The target is a DUF3310 domain-containing protein, shown here possibly as just one domain. Its binding site is a mostly helical surface, with a short stretch of loop, that mixes hydrophobic and charged side chains.

Target sequence: MSALDTQVAGGHYKSLKIQPIEYIHANSIPFAEGSVIKYVTRWRDKGGLADLEKAKHFLELLIELEQRARGLE

The binder is an antibody Fv, which starts as: VH: QVQLQESGPGLVKPSETLSLTCTVSGGSISDYFWTWIRQPPGKGLEWIGYILHSGIANYNPSLKSRVTISVDTSKSQFSLKLSSVTAADTAVYYCATIYYDDDGKGYRMDVWGHGTTVTVSS VL: DIQMTQSPSSVSASVGDRVTITCRASQGVLFLLAWYQQKPGKAPKLLIYAADNLQSGVPSRFSGSGSGTDFTLTISSLQPEDFATYYCQQTYSTPWTFGQGTKVEIK

The predicted pose of the binder on its target:
């Protein structure tokens, strides 16, 4: 098995029936939203609380992006 | 060390289908993302679309009614078909890898083929 | 679609000059911006990813900065091999769009 089979999404996604990367790209989900989905899906098996903090961070970035688009900052 | 090479006919008649193959060596095509980009003479770069090894594909809306990207893992190849071509489809066509950064740095097209020129002419 | 607009369209410069190229996105792309260098007859080469990360093997005179909608590529001291066309690209949302290019040429 190639190193990339285990490394593309951090190695833990291979046991899932639907991998986050498949869901994200089948639906053309943009990067910030996709990152939230990735980190919330994998945290118990990989990064633990650090992954939840990353998911939180991308949600905050997404909110800021929308606020700037509306002129709300 | 992944290397990519485009191949296919250099001349295609108007209204016919442009068909190109990208051969992957020095790595595994079971990796997740492979893309096609084109560049008309003297112009900029246009992203055509990408495909995952699973067959999930996304296309530039400007081309999506005419374009199909597919993957053949047994041959370590992925392909581009563009139907109903016109002179506007004359370009250099590149295949490339898309690297997905697991630590949150996103996507980048880090390995490119050499490009193949396709001319659409009567 | 997110439109990427580069400025200037071309720049005429001498070896040793500091060159700055800007890229503006029509909507926010966070840090999902890459810079490519292309020489005539060659494929593009990745220089910078994620706005400010230098790709392996790229000289340190290249640097990137910016976030959101406004991004900059800087060449701190132009070398003869840097005369080329430079493209930015966003990968935040499909379609993944390129800027129209900036040509750096000999003064």
């Amino acid at each position: 098995m190639s190193a990339l089979d285990t490394q593309v999404a951090g190695g833990h996604y291979k046991s899932l029936k639907i991998q986050p990367i498949e869901y994200i790209h089948a639906n053309s989900i943009p990067f910030a939203e996709g990152s939230v989905i990735k980190y919330v899906t994998r945290w118990r098996d990989k990064g633990g609380l650090a992954d939840l903090e990353k998911a939180k961070h991308f949600l905050e970035l997404l909110i800021e992006l929308e606020q700037r688009a509306r002129g709300l900052e | 060390q992944v290397q990519l090479q485009e191949s296919g006919p250099g001349l295609v008649k108007p209204s016919e289908t442009l068909s190109l193959t990208c051969t992957v060596s020095g790595g595994s095509i079971s990796d997740y993302f492979w893309t096609w980009i084109r560049q008309p003479p003297g112009k900029g770069l246009e992203w055509i679309g990408y495909i995952l090894h699973s067959g999930i594909a996304n296309y530039n809306p400007s081309l999506k009614s005419r374009v199909t990207i597919s993957v053949d893992t047994s041959k370590s190849q992925f392909s581009l078909k563009l139907s109903s071509v016109t002179a506007a489809d004359t370009a250099v066509y590149y295949c490339a890898t898309i690297y997905y950064d697991d630590d949150g740095k996103g996507y980048r097209m880090d390995v490119w083929g050499h490009g193949t020129t396709v001319t659409v002419s009567s | 679609d997110i439109q990427m607009t580069q400025s200037p369209s071309s720049v005429s410069a001498s070896v040793g000059d500091r060159v700055t190229i800007t890229c503006r996105a029509s909507q926010g792309v966070l840090f999902l911006l890459a810079w490519y260098q292309q020489k005539p007859g060659k494929a593009p080469k990745l220089l910078i990813y994620a706005a400010d990360n230098l790709q392996s093997g790229v000289p340190s005179r290249f640097s990137g900065s910016g976030s959101g909608t406004d991004f900059t590529l800087t060449i701190s001291s132009l070398q003869p091999e840097d005369f080329a066309t430079y493209y930015c690209q966003q990968t935040y949302s499909t379609p993944w769009t390129f800027g129209q290019g900036t040509k750096v040429e000999i003064k």

All structures and outcomes here come from a structure prediction model, so real binding may differ. Binder residues carry H: or L: for the heavy or light chain, and target residues have no prefix. Numbering runs sequentially along each chain, not by an antibody scheme. Each trial is compared with the reference, the best design so far.

The first trial pairs H:D102T with H:G106H in CDR-H3, and is predicted to weaken binding. H:Asp102 forms salt bridges with Arg42 and Lys46 and a backbone hydrogen bond to Lys38, while threonine holds no steady contact. Position 106 only grazes Phe31 either way. H:Asp103 picks up Arg42, but contacts with Phe58 and Leu65 also go, so lost charge may be only part of the cause.

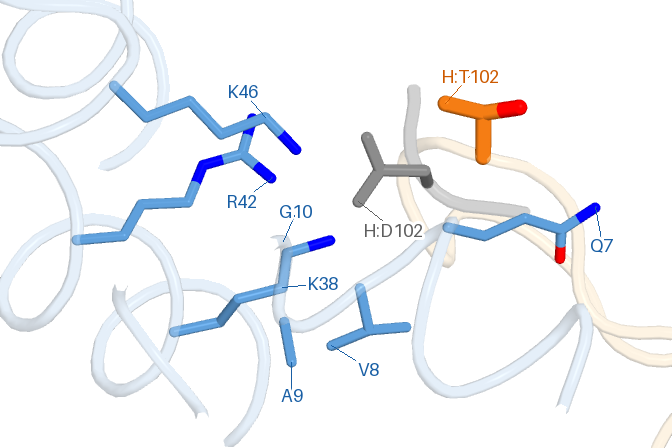
H:D102T near Lys38, Arg42 and Lys46, with the old side chain gray, the new one orange and target residues blue. In every panel, a dashed line is a polar contact in that particular model; the text follows the consensus of the predictions, so the two can differ.

With H:I56L in CDR-H2, predicted affinity stays about level. Leucine lies against Glu22, His25 and Ala26 just as isoleucine does, and H:Ser54 adds a hydrogen bond to Glu22. Either hydrophobic shape seems to fit.

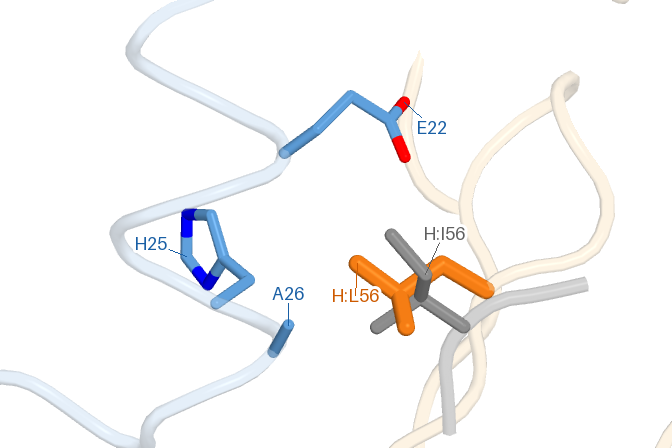
H:I56L beside Glu22, His25 and Ala26.

Combining H:Y50N in CDR-H2 with H:D102N leaves the modelled interaction much the same. Position 50 still touches His25 but loses its hydrogen bond, and neutral H:Asn102 gives up both salt bridges. Those bridges therefore look dispensable, at least in this pairing.

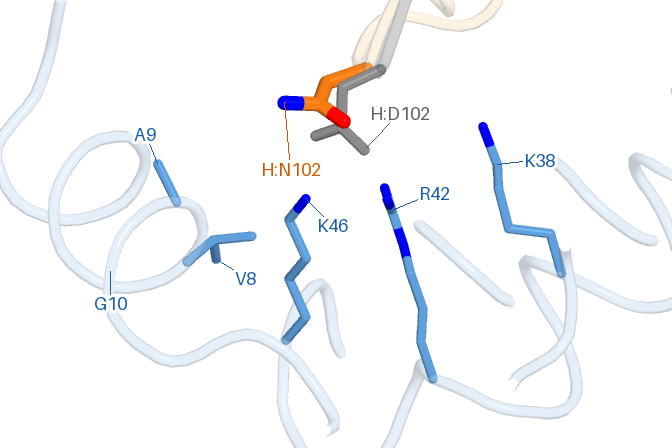
H:D102N near Lys38, Arg42 and Lys46.

H:Y50D also makes little difference to predicted binding. Like tyrosine, aspartate touches His25 and hydrogen-bonds to it. The pose shifts, bringing H:Asn58 against His25 while H:Tyr107 loses its hydrogen bond there.

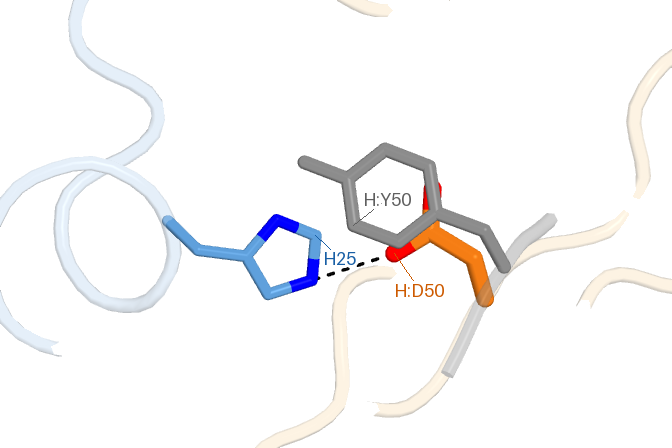
H:Y50D next to His25.

After L:F31P in CDR-L1, the design is less likely to bind, by the model. The binder's phenylalanine rests on the target's Phe31 and Phe58, and proline keeps neither contact. Losing this aromatic cluster is the probable cost, though proline may also constrain the loop.

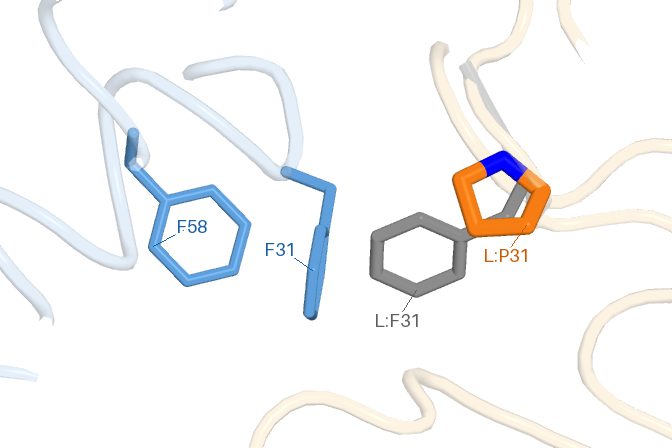
L:F31P with the target's Phe31 and Phe58.

Together, H:D103E and H:G104D in CDR-H3 are predicted to strengthen binding. The old residues barely reach the target. Now H:Glu103 forms a salt bridge with Lys54, while H:Asp104 pairs with Lys38, hydrogen-bonds to Tyr39 and sits against Tyr39 and Phe58. Well-placed acids plausibly suit this lysine-rich patch, though the credit is shared. Both swaps enter the reference.

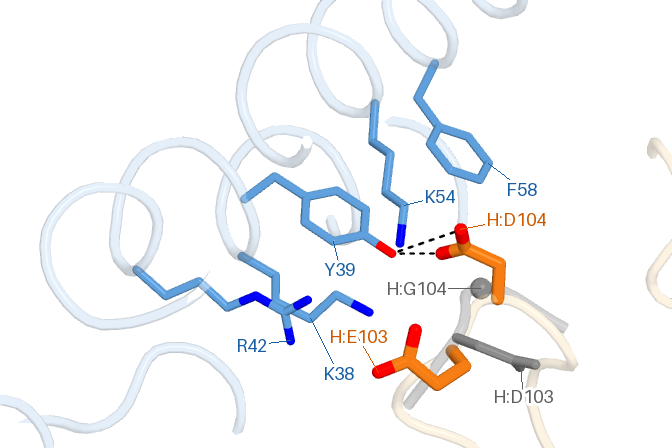
H:G104D and H:D103E among Lys38, Tyr39, Arg42, Lys54 and Phe58.

Predicted affinity hardly moves with H:Y50S. The ring's contact with His25 goes, leaving a backbone hydrogen bond, while H:Leu52 gains contacts with Ile21 and Glu22. Neighbors may be compensating for the smaller side chain.

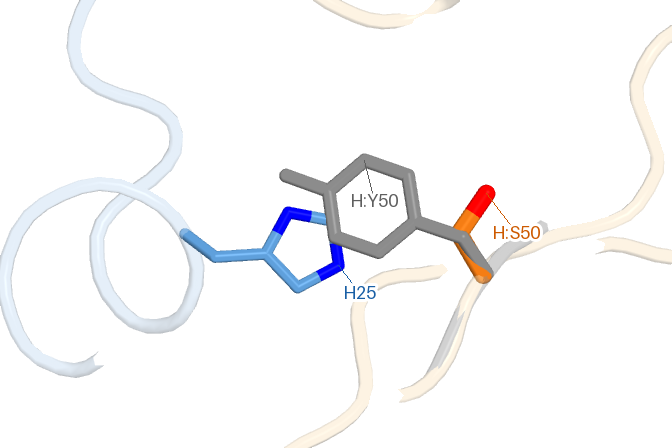
H:Y50S near His25, with the old binder laid onto the new pose.

The modelled interaction gets stronger with H:Y100D in CDR-H3. Tyrosine touches Ile21 and hydrogen-bonds to Lys38, whereas aspartate merely brushes Phe31. H:Leu52 takes up Ile21 and L:Tyr92 settles against Glu33, but H:Asp102 loses its links to Lys38 and Arg42. These contacts do not explain the gain, although extra negative charge near a basic patch might help. The swap is carried forward.

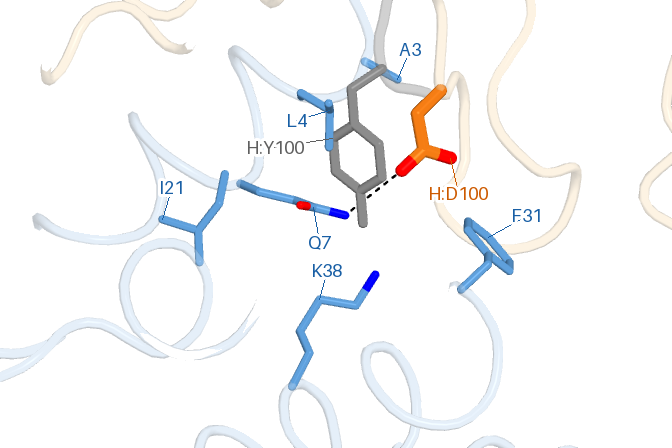
H:Y100D with Ile21, Phe31 and Lys38 among the surrounding target residues.

H:S30H in CDR-H1 is predicted to bind about as tightly as the reference. Neither residue has a lasting contact with the target, although the pose shifts and H:Asp102 regains Arg42.

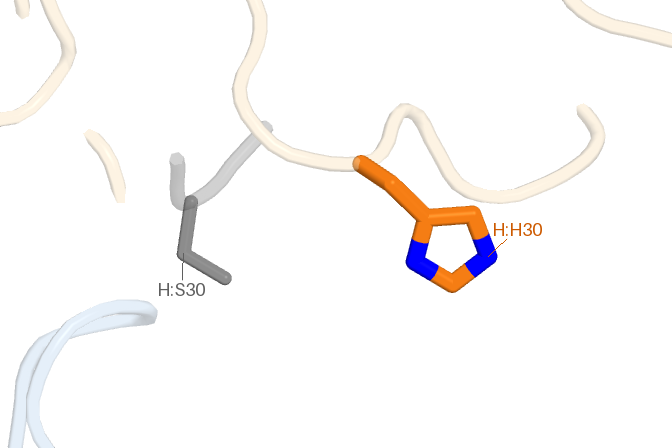
H:S30H, with the old binder laid onto the new pose and no target residue close enough to draw.

Predicted affinity falls with H:N58L in CDR-H2. Asparagine hydrogen-bonds to Ser28 and the backbone of His25. Leucine touches both residues, but its side chain cannot form hydrogen bonds, which suggests that this spot needs a polar partner.

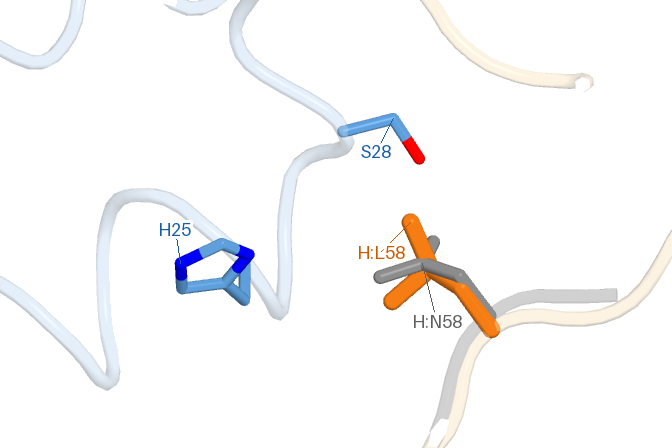
H:N58L beside His25 and Ser28.

The pair L:V29I and L:W96F, in CDR-L1 and CDR-L3, has no clear effect on predicted binding. Position 29 only skims Leu65 before and after, and position 96 has no steady target contact, so these conservative swaps have little to disturb.

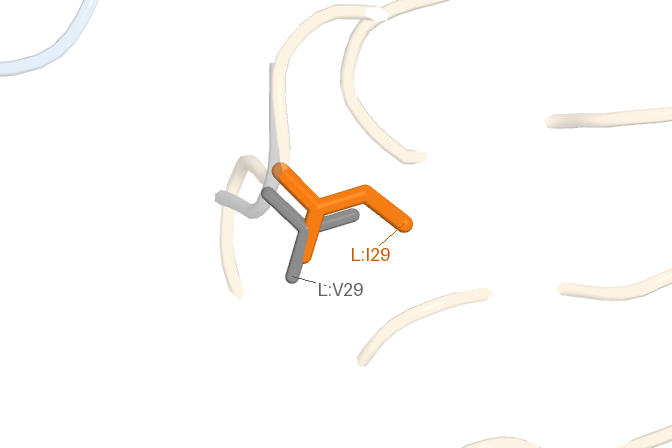
L:V29I, with no target residue near enough to be shown.

With H:F33L in CDR-H1 and L:S93M in CDR-L3, the design is predicted to bind more tightly. Leucine keeps phenylalanine's contact with His25, and methionine keeps serine's with Pro30. Methionine may offer the proline ring more nonpolar surface, but the unchanged partners leave the gain unexplained and neither swap can claim it alone. Both join the reference.

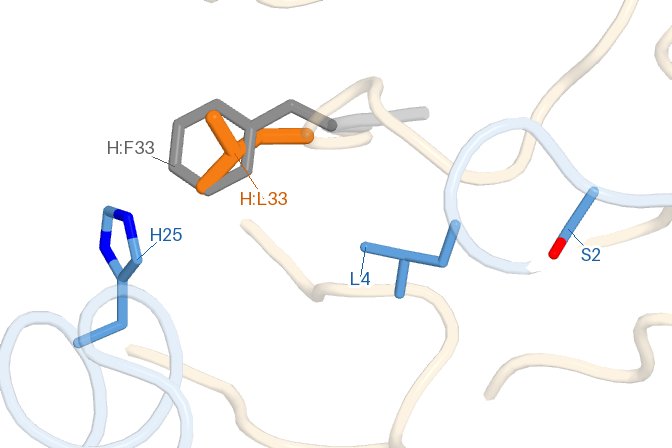
H:F33L with Ser2, Leu4 and His25.

Making L:F31M and L:Y92P together is predicted to weaken binding sharply. L:Phe31 covers Phe58 and Leu61, and methionine holds neither. In CDR-L3, L:Tyr92 lies against Pro30, Glu33, Leu62 and Leu65 and hydrogen-bonds to Glu33. Proline retains only the backbone hydrogen bond to the target's Phe31. Removing both rings strips much of the cover from this hydrophobic face, which probably accounts for the large drop.

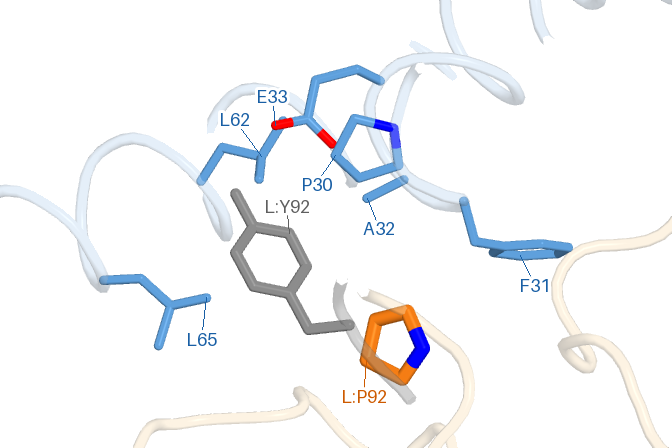
L:Y92P among Pro30, Phe31, Glu33, Leu62 and Leu65.

H:S28T in CDR-H1 leaves predicted affinity essentially unchanged. Neither serine nor the slightly larger threonine engages the target steadily.

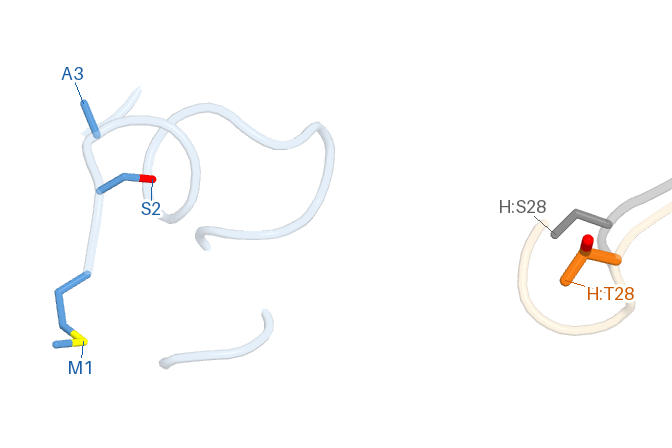
H:S28T near Met1, Ser2 and Ala3.

The modelled interaction gets weaker when H:N58K is combined with L:L32F in CDR-L1. Lysine preserves the hydrogen bonds to His25 and Ser28 and adds one to the backbone of Ala26. At L:32, leucine touches the target's Phe31, and phenylalanine also reaches Ala32 and Phe58. Despite these additions, L:Phe31 loses Leu61, so the bigger ring may be crowding its neighbor, though lysine could also be responsible.

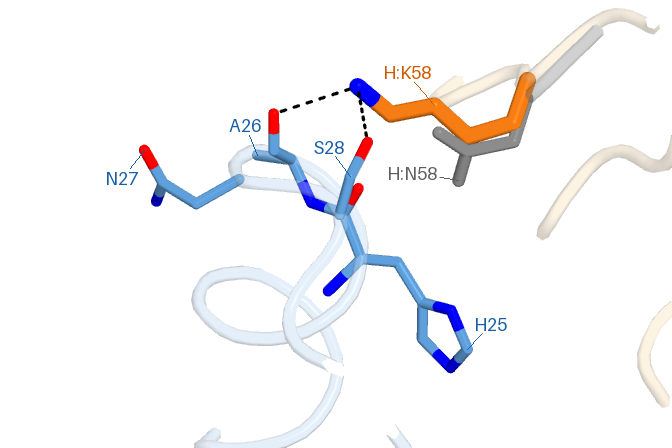
H:N58K alongside His25, Ala26, Asn27 and Ser28.

With H:D104G and L:M93T, the design is about as likely to bind, by the model. Glycine trades aspartate's contacts with Tyr39 and Phe58 for a backbone hydrogen bond to Tyr39, and threonine still touches Pro30. Meanwhile H:Asp100 and H:Asp102 pair with Lys38, and H:Glu103 regains Lys54. The loop's acids appear able to stand in for one another.

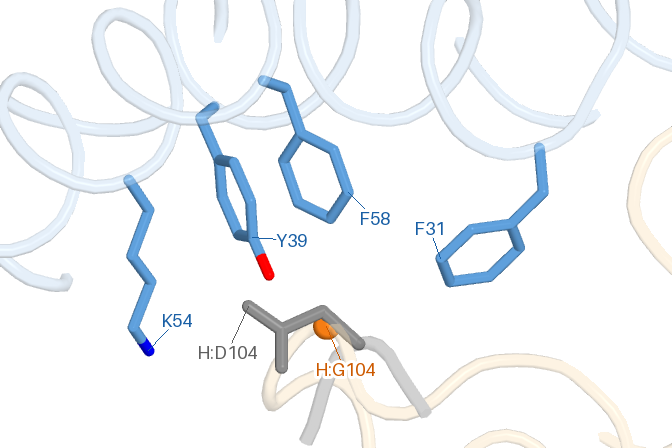
H:D104G with Phe31, Tyr39, Lys54 and Phe58.

H:Y107F in CDR-H3, paired with L:L32F, is predicted to bind more weakly. Position 107 stays against His25 and Phe31 but, without its hydroxyl, loses the hydrogen bond to His25. L:Phe32 again extends to Ala32 and Phe58, and the pose shifts. Either swap could be the cause. L:L32F appears in two designs with lower predicted affinity, but is never tested alone.

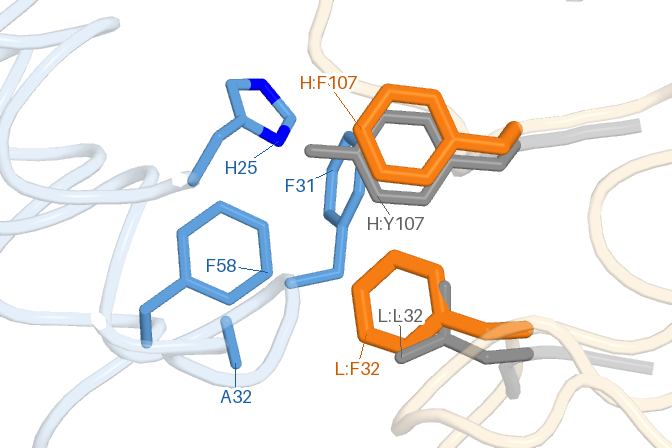
H:Y107F and L:L32F around His25, Phe31, Ala32 and Phe58.

The best design overall carries H:F33L, H:Y100D, H:D103E, H:G104D and L:S93M. It is predicted to bind far more tightly than the start, with a confidently modelled interface.

Final sequence: VH: QVQLQESGPGLVKPSETLSLTCTVSGGSISDYLWTWIRQPPGKGLEWIGYILHSGIANYNPSLKSRVTISVDTSKSQFSLKLSSVTAADTAVYYCATIYDDDEDKGYRMDVWGHGTTVTVSS VL: DIQMTQSPSSVSASVGDRVTITCRASQGVLFLLAWYQQKPGKAPKLLIYAADNLQSGVPSRFSGSGSGTDFTLTISSLQPEDFATYYCQQTYMTPWTFGQGTKVEIK

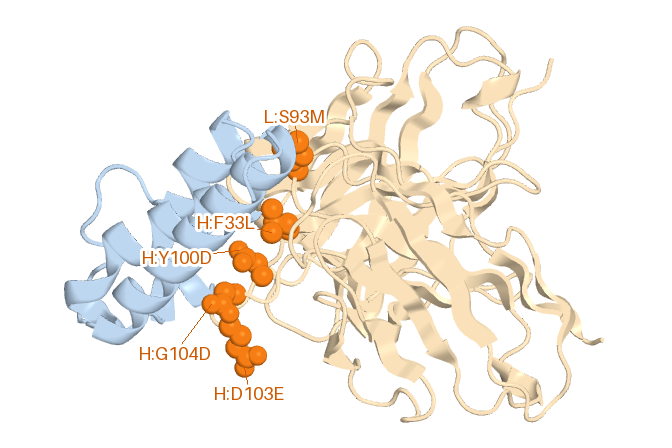
The whole final complex, with the target pale blue, the binder pale orange and side chains that differ from the start as orange spheres.

Against this target, the predictions favor aromatic rings at L:31 and L:92 to cover the hydrophobic face around Phe58, Leu61, Leu62 and Leu65. Leucines at L:30 and L:32 support them, and methionine or threonine at L:93 can meet Pro30.

Around His25, they favor keeping the hydrogen bonds of H:Asn58 and probably H:Tyr107, with aliphatic side chains at H:33, H:52 and H:56. H:50 is more forgiving and accepts small polar residues. Facing Lys38, Arg42, Lys46 and Lys54, they favor an acidic CDR-H3 at positions 100 and 102 to 104, where the cluster seems to matter more than any one salt bridge.

The predictions argue against removing the light chain's two rings or placing leucine at H:58. More tentatively, since they are only tested alongside other swaps, they discourage phenylalanine at L:32 or H:107, lysine at H:58, threonine at H:102 and histidine at H:106.